A nanobody against a helical face of terminase

The site on this terminase is a helical surface of mixed chemistry. Aliphatic side chains and a tryptophan lie among serines, threonines and acidic residues, so a binder has to cover nonpolar surface without stranding the polar groups beside it. All structures and binding effects described here came from modelling and scoring interfaces, and none was measured.

Target sequence: MAPSNLDTAPSDPDMAAPTDDATARAQRLQAANINPRTGLATDYLNHFNEAIMLLEMIPDMPDCAEDFLDWQPLSYRDHFAASNFKARELAISAYEQSDGALRAEFDSITNTMTSILIAVGDAMRDSKQDVTRTTLAEQATGWVKPLLTLAGSIINGANDEADIDQIMNQQAP

Starting nanobody: DVQLQASGGGSVQAGGSLRLSCVASQNISSLPIVGWYRQVPGSQRERVALIIGDIETYAGSVEGRFTISRDNAKNSIYLQMNNLKPEDSAVYYCRAIRLNDYWGQGTQVTVSS

Modelled complex:
Amino acid sequence: MAPSNLDTAPSDPDMAAPTDDATARAQRLQAANINPRTGLATDYLNHFNEAIMLLEMIPDMPDCAEDFLDWQPLSYRDHFAASNFKARELAISAYEQSDGALRAEFDSITNTMTSILIAVGDAMRDSKQDVTRTTLAEQATGWVKPLLTLAGSIINGANDEADIDQIMNQQAP
Amino acid sequence: DVQLQASGGGSVQAGGSLRLSCVASQNISSLPIVGWYRQVPGSQRERVALIIGDIETYAGSVEGRFTISRDNAKNSIYLQMNNLKPEDSAVYYCRAIRLNDYWGQGTQVTVSS
Repeated sequence: MAPSNLDTAPSDPDMAAPTDDATARAQRLQAANINPRTGLATDYLNHFNEAIMLLEMIPDMPDCAEDFLDWQPLSYRDHFAASNFKARELAISAYEQSDGALRAEFDSITNTMTSILIAVGDAMRDSKQDVTRTTLAEQATGWVKPLLTLAGSIINGANDEADIDQIMNQQAP
Repeated sequence: DVQLQASGGGSVQAGGSLRLSCVASQNISSLPIVGWYRQVPGSQRERVALIIGDIETYAGSVEGRFTISRDNAKNSIYLQMNNLKPEDSAVYYCRAIRLNDYWGQGTQVTVSS
């Protein structure tokens, strides 16, 4: 039996139904840690944090390079589809229904992080010397962490004009 | 935005050499990652050679035969391909990664045995 809610018998006839549906959706998104305004969830950023944490360990623990090399890229959809995230279907649908311009900006940043991480991994497969792998890990961390911060700001809908300027300056030598 | 224009492909006999060029629309000294990929019809693009920061890296199938370089003054990325084999036949794409992932239009390399 579906849980009973108040939309079956509103006290005033049909006066609140469209507002109740929008409010119920926003509440479902918020309860699932999905930003109700952007439709995006920070849980996807944990996918990238896993790679970054492994890269950060490589200078002190070179064997972590092999764990980093096992990291496989996932799209937003595939991350949630493969996850134990309780509201994974809601996360996917909210992302697919999100504002197209916002989603394109977010995807551009996460795709760039993915491209950097894959390129660095391929280079580590080509060279197994610890010195080379340390340099690669430090470079990748320096490029990806600011992009992760920017992706988080987009999820939260914050005005981040100053953050964008800082990221652009950090990427230029 | 970075725009990339690849050139230098062509037909060559096995054992021959070619030099690919990729001209970028803006200064490449600030680009973290530049390089070359290739694609045979029906397959995914595969990495050939990259410059990642200061580190040059090569796919095992081309190591010792191919050399990647960049000339910041000419905004150009090069791939010197020596001792070419029929297996090297592919469309070669240059790539640059900054805030976006940029690709050149490709240049065909055909090596006949």

Residues are numbered sequentially along each chain, without an antibody numbering scheme. In the starting model, the binder's CDR1 lay against target Ile116, Ala119 and Trp143, and CDR2 covered a patch that included target Val120 and Leu136. CDR3 hydrogen-bonded to target Ser108, Thr112 and Ser115, while framework Arg47 paired with target Asp122 and Asp126. Each step made substitutions in the binder and was compared with the baseline, the best design up to that point.

1. Ser29 to Arg in CDR1, with Arg95 to Ser in CDR3, left predicted binding essentially unchanged. Position 29 traded a glancing contact with target Pro173 for one with Asn169. Position 95 lost its faint touch on target Ser115, and binder Arg47 lost its salt bridge to target Asp122. None of these contacts appeared decisive, and the baseline stayed.

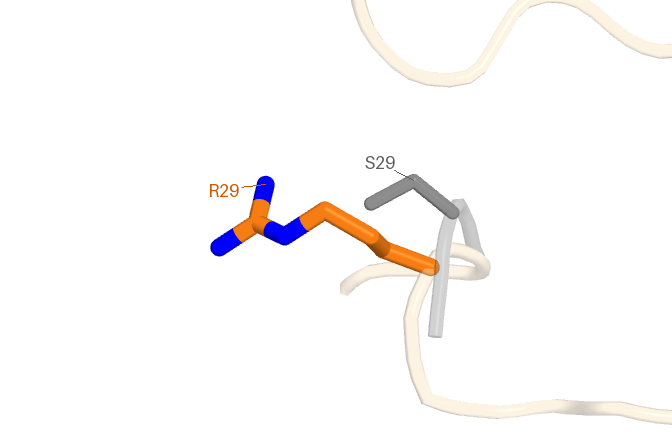
Ser29 to Arg, with no target residue near enough to draw; close-ups show old side chains in gray, new ones in orange and target residues in blue. These views use one predicted model apiece and draw its polar contacts as dashes; only those that persist from model to model count as bonds in the text.

2. Ser30 to Asn in CDR1 and Leu50 to Tyr in CDR2 ranked worse in silico and were dropped. Position 30 remained peripheral, grazing target Asn169 instead of Ala172. Tyr50 rested against target Ala119 just as the leucine had, so the larger ring found no new partner. The contacts did not explain the decline.

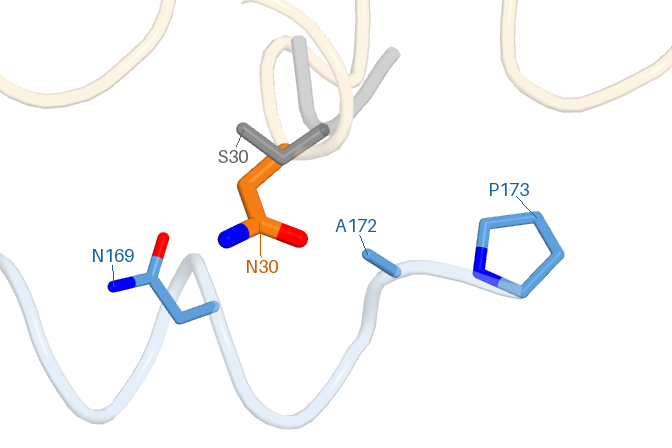
Ser30 to Asn, shown with target Asn169, Ala172 and Pro173.

3. With Ser30 to Arg and Pro32 to Tyr, both in CDR1, predicted binding was improved. Proline had lain against target Trp143, and tyrosine kept that contact while also reaching Met168. Arg30 made no lasting contact, and binder Ile33 slipped off target Ala119. Broader coverage of nonpolar surface by the ring was a plausible cause, though the substitutions were not tested separately. This design became the baseline.

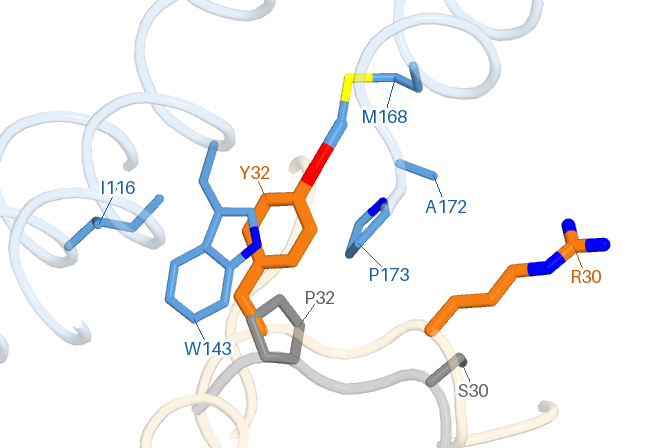
Pro32 to Tyr and Ser30 to Arg, with target Ile116, Trp143, Met168, Ala172 and Pro173.

4. Thr57 to Ile in CDR2 and Arg98 to Lys in CDR3 were expected to reduce affinity sharply. Ile57 kept the contact with target Ala123 but also pressed against Asp126, a carboxylate to which it could offer no hydrogen bond. Lys98 retained only Thr112 among the target residues that arginine had brushed. Binder Tyr32 and Leu99 gained contacts, but Ile55, Arg95 and Ile97 lost theirs with target Thr132, Ser115 and Ile116, respectively. Neither substitution was kept.

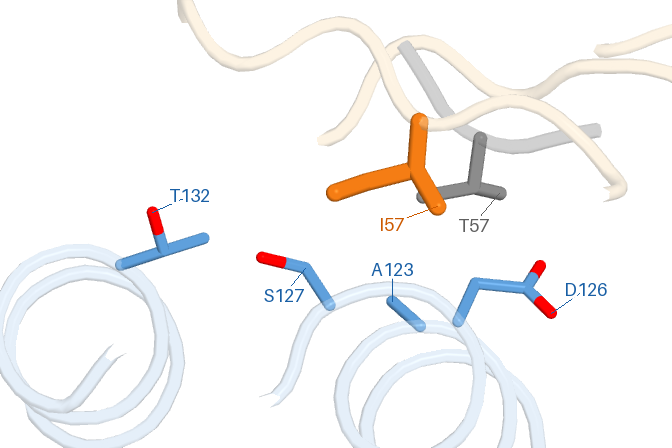
Thr57 to Ile, beside target Ala123, Asp126, Ser127 and Thr132.

5. Ile33 to Met in CDR1 and Asn100 to Tyr in CDR3 had no appreciable predicted effect. Methionine preserved the contacts with target Ile116 and Trp143 and added Ala119. Tyr100 exchanged a hydrogen bond to target Ser108 for packing against Ser108 and Ile109, while binder Ile97 came away from target Ser115. Gains and losses may have cancelled, and the baseline was retained.

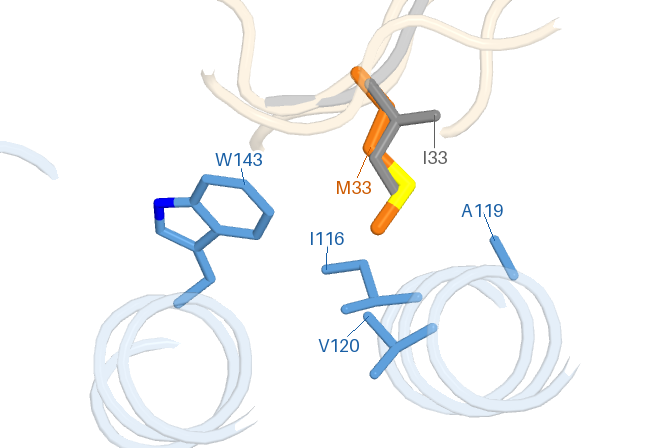
Ile33 to Met, among target Ile116, Ala119, Val120 and Trp143.

6. The design carrying Thr57 to Tyr and Arg98 to Tyr underperformed badly in silico and was set aside. Tyr57 extended from target Ala123 to Thr132 and Leu136 and hydrogen-bonded to Gln139. Tyr98, where arginine had made only light contacts, hydrogen-bonded to target Asp165 and lay against Met168. However, binder Ile52 lost target Val120, and Ile55 lost Thr132 and Thr135. The ring at 57 may have crowded these isoleucines out of their patch.

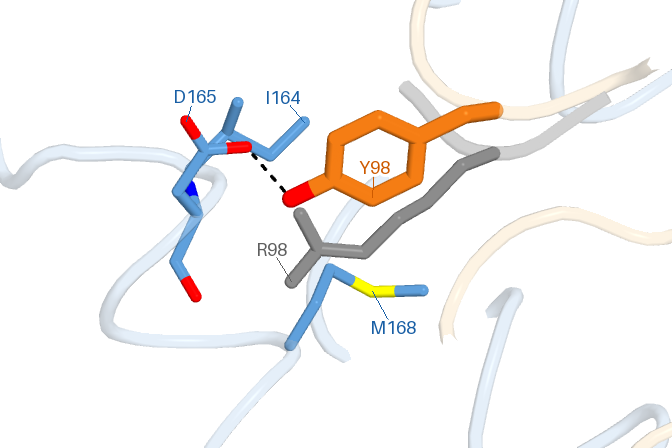
Arg98 to Tyr, with target Ile164, Asp165 and Met168.

7. For Ile55 to Arg in CDR2 and Asn100 to Leu, the predicted effect was strongly negative. No reliable binding arrangement emerged, so the new contacts could not be read. Ile55 had nestled against target Thr132, Thr135 and Leu136, and Asn100 had hydrogen-bonded to Ser108. Since step 5 had tolerated losing that bond, a charge in place of the isoleucine seemed the likelier problem. The baseline stood.

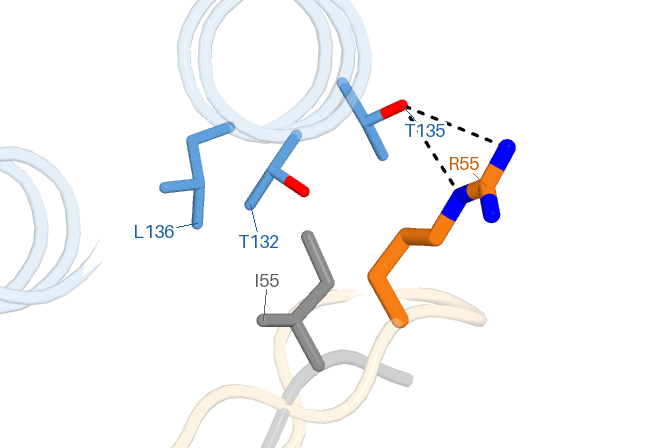
Ile55 to Arg, shown with target Thr132, Thr135 and Leu136.

8. Tyr32 to Trp, together with Arg98 to Tyr, outperformed the baseline in silico and replaced it. The indole kept the tyrosine's contacts with target Trp143 and Met168 and added Ile116 and Leu147, a nonpolar cluster well suited to a broad ring. Tyr98 merely grazed target Thr112, without the Asp165 bonds seen in step 6. This pointed to Trp32 as the probable contributor, without isolating it.

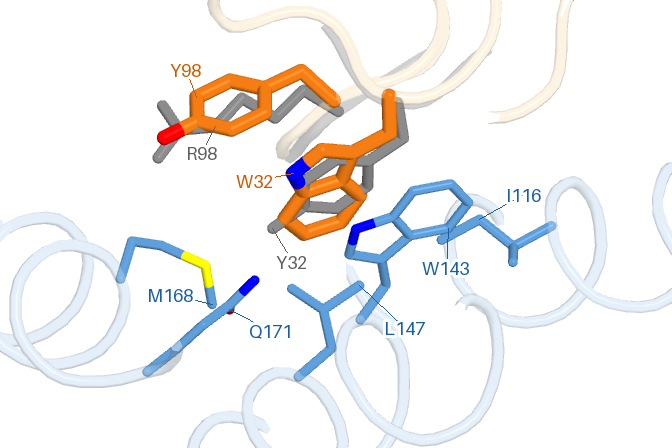
Tyr32 to Trp and Arg98 to Tyr, with target Ile116, Trp143, Leu147, Met168 and Gln171.

9. After Ile33 to Val and Arg95 to Gly, predicted binding was about the same. The shorter valine lost target Ile116 and only skimmed Trp143, and glycine gave up the arginine's hydrogen bond to target Ser115. As in step 1, Arg95 looked dispensable. Trp32 may have covered enough of the nonpolar cluster to make a smaller neighbour tolerable. The pair was not adopted.

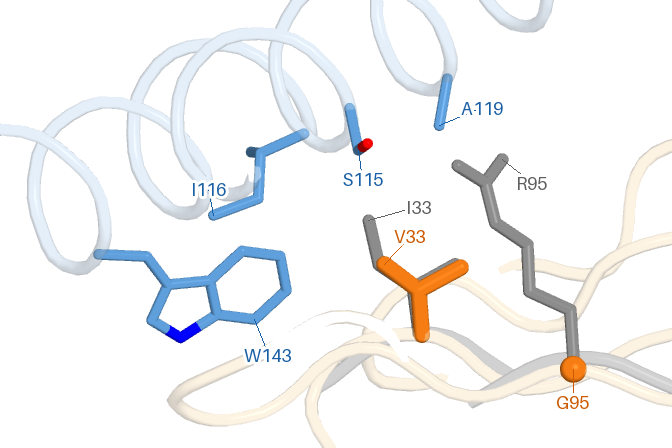
Ile33 to Val and Arg95 to Gly, near target Ser115, Ile116, Ala119 and Trp143.

10. Leu50 to Ile and Ala59 to Trp, both in CDR2, ranked far worse in the predictions and were discarded. Position 50 stayed in marginal contact with target Ala119. Ala59 had sat lightly by target Asp126, whereas tryptophan lay against Asp122. Target Asp126 lost both its salt bridge to binder Arg47 and its hydrogen bond to Thr57, which now only leaned against it. The bulky ring may have disturbed the polar pairing at this acidic edge.

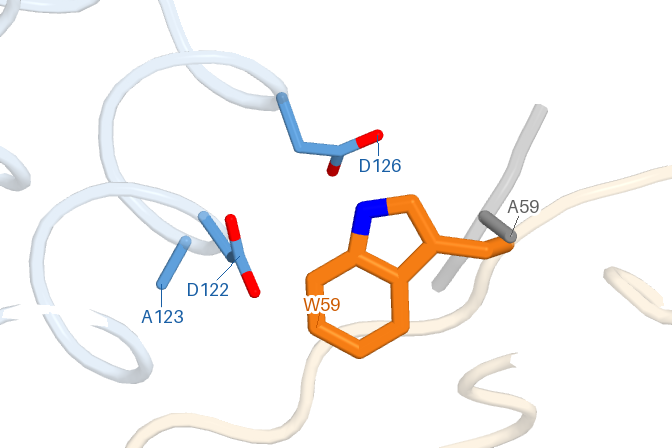
Ala59 to Trp, beside target Asp122, Ala123 and Asp126.

11. In CDR3, Leu99 to Tyr, Asn100 to Arg and Tyr102 to Lys were together expected to enhance affinity. Leucine had touched target Ile164 and Met168; tyrosine kept Met168 and added hydrogen bonds to Asp165 and Asn169. Arg100 preserved the hydrogen bond to target Ser108 and formed salt bridges with Glu105 and Asp165. Position 102 stayed off the interface, and binder Arg47 lost target Asp122. Donors and positive charge plausibly suited this acidic region, and all three substitutions entered the baseline.

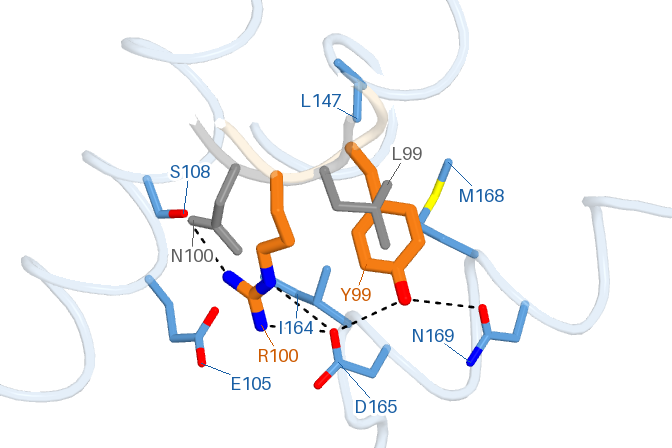
Leu99 to Tyr and Asn100 to Arg, with target Glu105, Ser108, Leu147, Ile164, Asp165, Met168 and Asn169.

12. Tyr58 to Arg in CDR2, with Arg100 to Lys, made little difference to predicted binding. Either residue at 58 only brushed target Asp126. Lys100 lost the arginine's salt bridges and hydrogen bond and just reached target Thr112. Meanwhile, binder Arg47 regained target Asp122, and Trp32 and Tyr98 picked up target Ile167 and Met168, respectively. These gains may have compensated, or the Arg100 bridges mattered less than they appeared to. The baseline was unchanged.

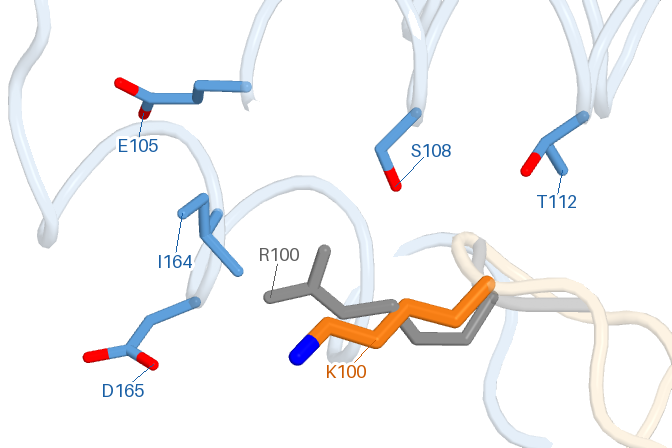
Arg100 to Lys, with target Glu105, Ser108, Thr112, Ile164 and Asp165.

13. Predicted binding was greatly reduced by Ile33 to Ala and Ile97 to Ser, which were not retained. Ile33 had contacted target Ile116 and Trp143, and Ile97 had contacted Ser115 and Ile116; neither small replacement held on to the target. The binder settled in a different position, with Trp32 gaining contacts but Ile55, Arg95 and Arg100 losing some. Stripping both side chains from around target Ile116 probably removed central support.

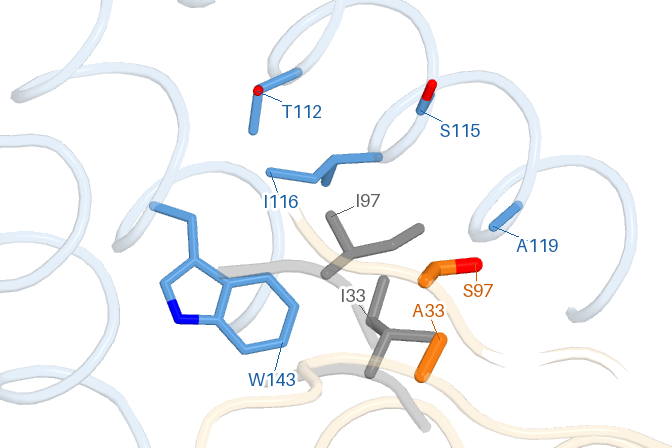
Ile33 to Ala and Ile97 to Ser, with target Thr112, Ser115, Ile116, Ala119 and Trp143.

14. Ile33 to Trp, with Gly53 to Gln in CDR2, had a large negative predicted effect. Trp33 spread beyond the isoleucine's footprint to target Ala119, Val120, Gln139 and Ala140. Gln53 hydrogen-bonded to target Gln139, which glycine had only skirted. Yet binder Trp32 lost target Ile116 and Trp143, and Ile52 lost Val120. The added bulk seemed to displace well-fitted neighbours, and the pair was dropped.

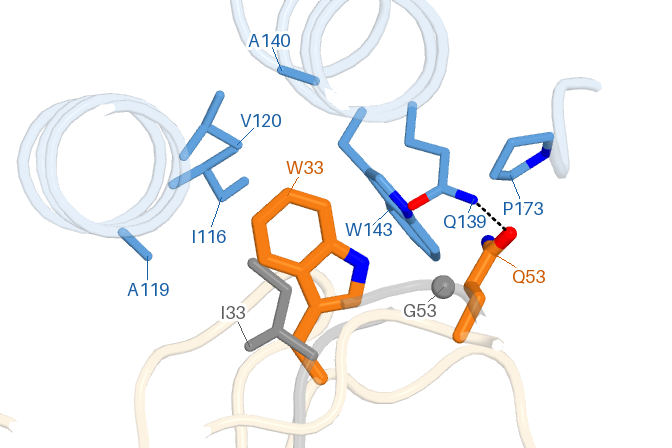
Ile33 to Trp and Gly53 to Gln, with target Ile116, Ala119, Val120, Gln139, Ala140, Trp143 and Pro173.

15. Ile33 to Leu and Tyr99 to Ile ranked far below the baseline in silico and were not carried forward. Leucine, although an isomer of isoleucine, lost target Ile116 and Trp143 and scarcely reached Ala119. Ile99 contacted target Ile164 and Met168 and made a backbone hydrogen bond to Thr112, but could not reproduce the tyrosine's bonds to Asp165 and Asn169. Because weaker packing at 33 had been tolerated in step 9, losing Tyr99 may have mattered more.

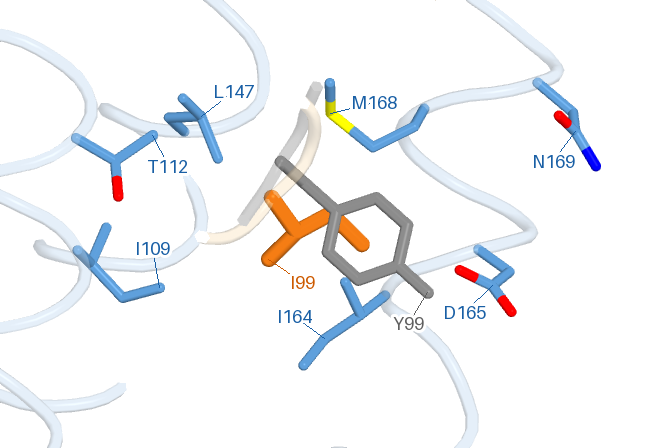
Tyr99 to Ile, with target Ile109, Thr112, Leu147, Ile164, Asp165, Met168 and Asn169.

16. Combining Ile52 to Tyr, Ile55 to Asp and Arg100 to Tyr was expected to reduce affinity severely. Modelling produced no trustworthy complex. Ile52 had filled the space by target Ala119, Val120, Leu136 and Trp143, Ile55 had covered the adjoining patch, and Arg100 had paired with target Glu105 and Asp165. As in step 7, a charge at 55 accompanied the loss of a defined interface, though the other substitutions could have contributed. None was kept.

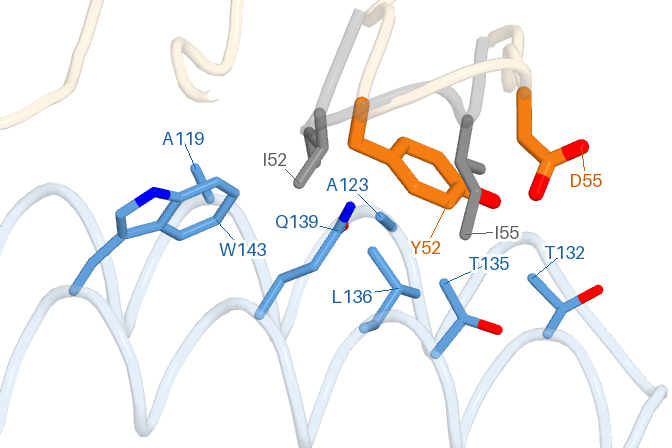
Ile52 to Tyr and Ile55 to Asp, with target Ala119, Ala123, Thr132, Thr135, Leu136, Gln139 and Trp143.

17. Trp32 to Met, with Asp101 to Leu in CDR3, markedly reduced predicted binding. Methionine still touched target Ile116 and Trp143 but reached Met168 instead of Leu147. Leu101 lay against target Ser115 without the aspartate's hydrogen bond. Despite gains elsewhere, binder Ile97 lost target Ile116 and Arg100 lost Glu105. Either the missing ring or the missing polar partner could have been responsible, and the baseline was kept.

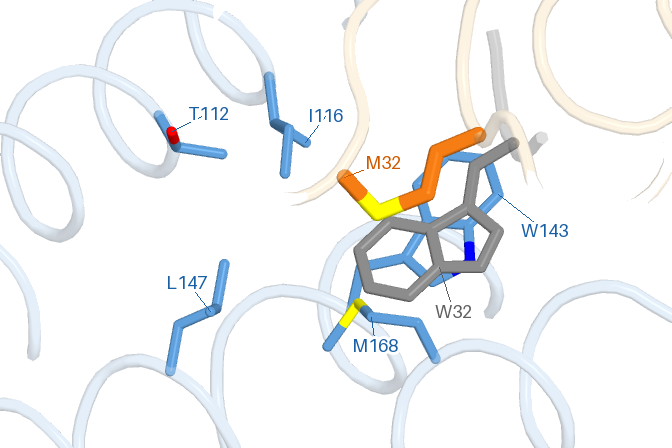
Trp32 to Met, among target Thr112, Ile116, Trp143, Leu147 and Met168.

18. The predicted effect of Gly53 to Asn and Tyr98 to Asn was negative, and they were not adopted. Asn53 lay against target Gln139, and Asn98 grazed Thr112 and Ile116 as the tyrosine had. Binder Arg47 regained target Asp122, so the contacts offered no clear explanation. Taken with step 14, the result hinted that CDR2 needed the small size or backbone freedom of glycine at 53.

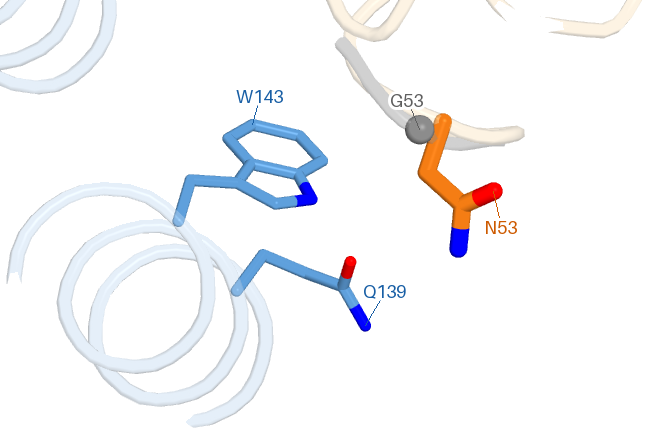
Gly53 to Asn, beside target Gln139 and Trp143.

The best design overall was the one from step 11. It differed from the start by Arg30, Trp32, Tyr98, Tyr99, Arg100 and Lys102, ranked far better in predicted binding, and had a confidently modelled interface.

Final nanobody: DVQLQASGGGSVQAGGSLRLSCVASQNISRLWIVGWYRQVPGSQRERVALIIGDIETYAGSVEGRFTISRDNAKNSIYLQMNNLKPEDSAVYYCRAIYYRDKWGQGTQVTVSS

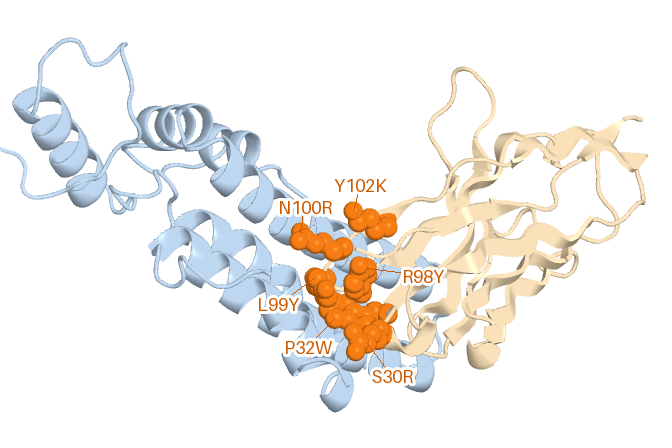
The whole final complex, with the target in pale blue, the binder in pale orange and side chains that differ from the start as orange spheres.

Because substitutions were always made in groups, the preferences at individual positions remained inferences. The predictions favored a nonpolar centre, with a large aromatic residue at binder position 32 against target Ile116, Trp143 and Leu147. Beside it they favored medium-sized nonpolar residues at 33 and 97: Met and Val were tolerated at 33, whereas designs with Ala, Trp or Leu fared poorly. In CDR2 they favored Ile52 and Ile55 over the patch around target Leu136, with glycine at 53.

Around that centre, the predictions favored polar partners. Binder Arg47 and Thr57 served target Asp126, and Asp101 served target Ser115. Tyr99 supplied a ring for target Met168 and hydrogen bonds to Asp165 and Asn169. Arg100 matched target Glu105 and Asp165, although this position accepted alternatives, as did 95. The predictions argued against charge at 55, added bulk at 53, 57 or 59, shrinking 33 and 97 together, and new contacts made at the expense of well-seated neighbours.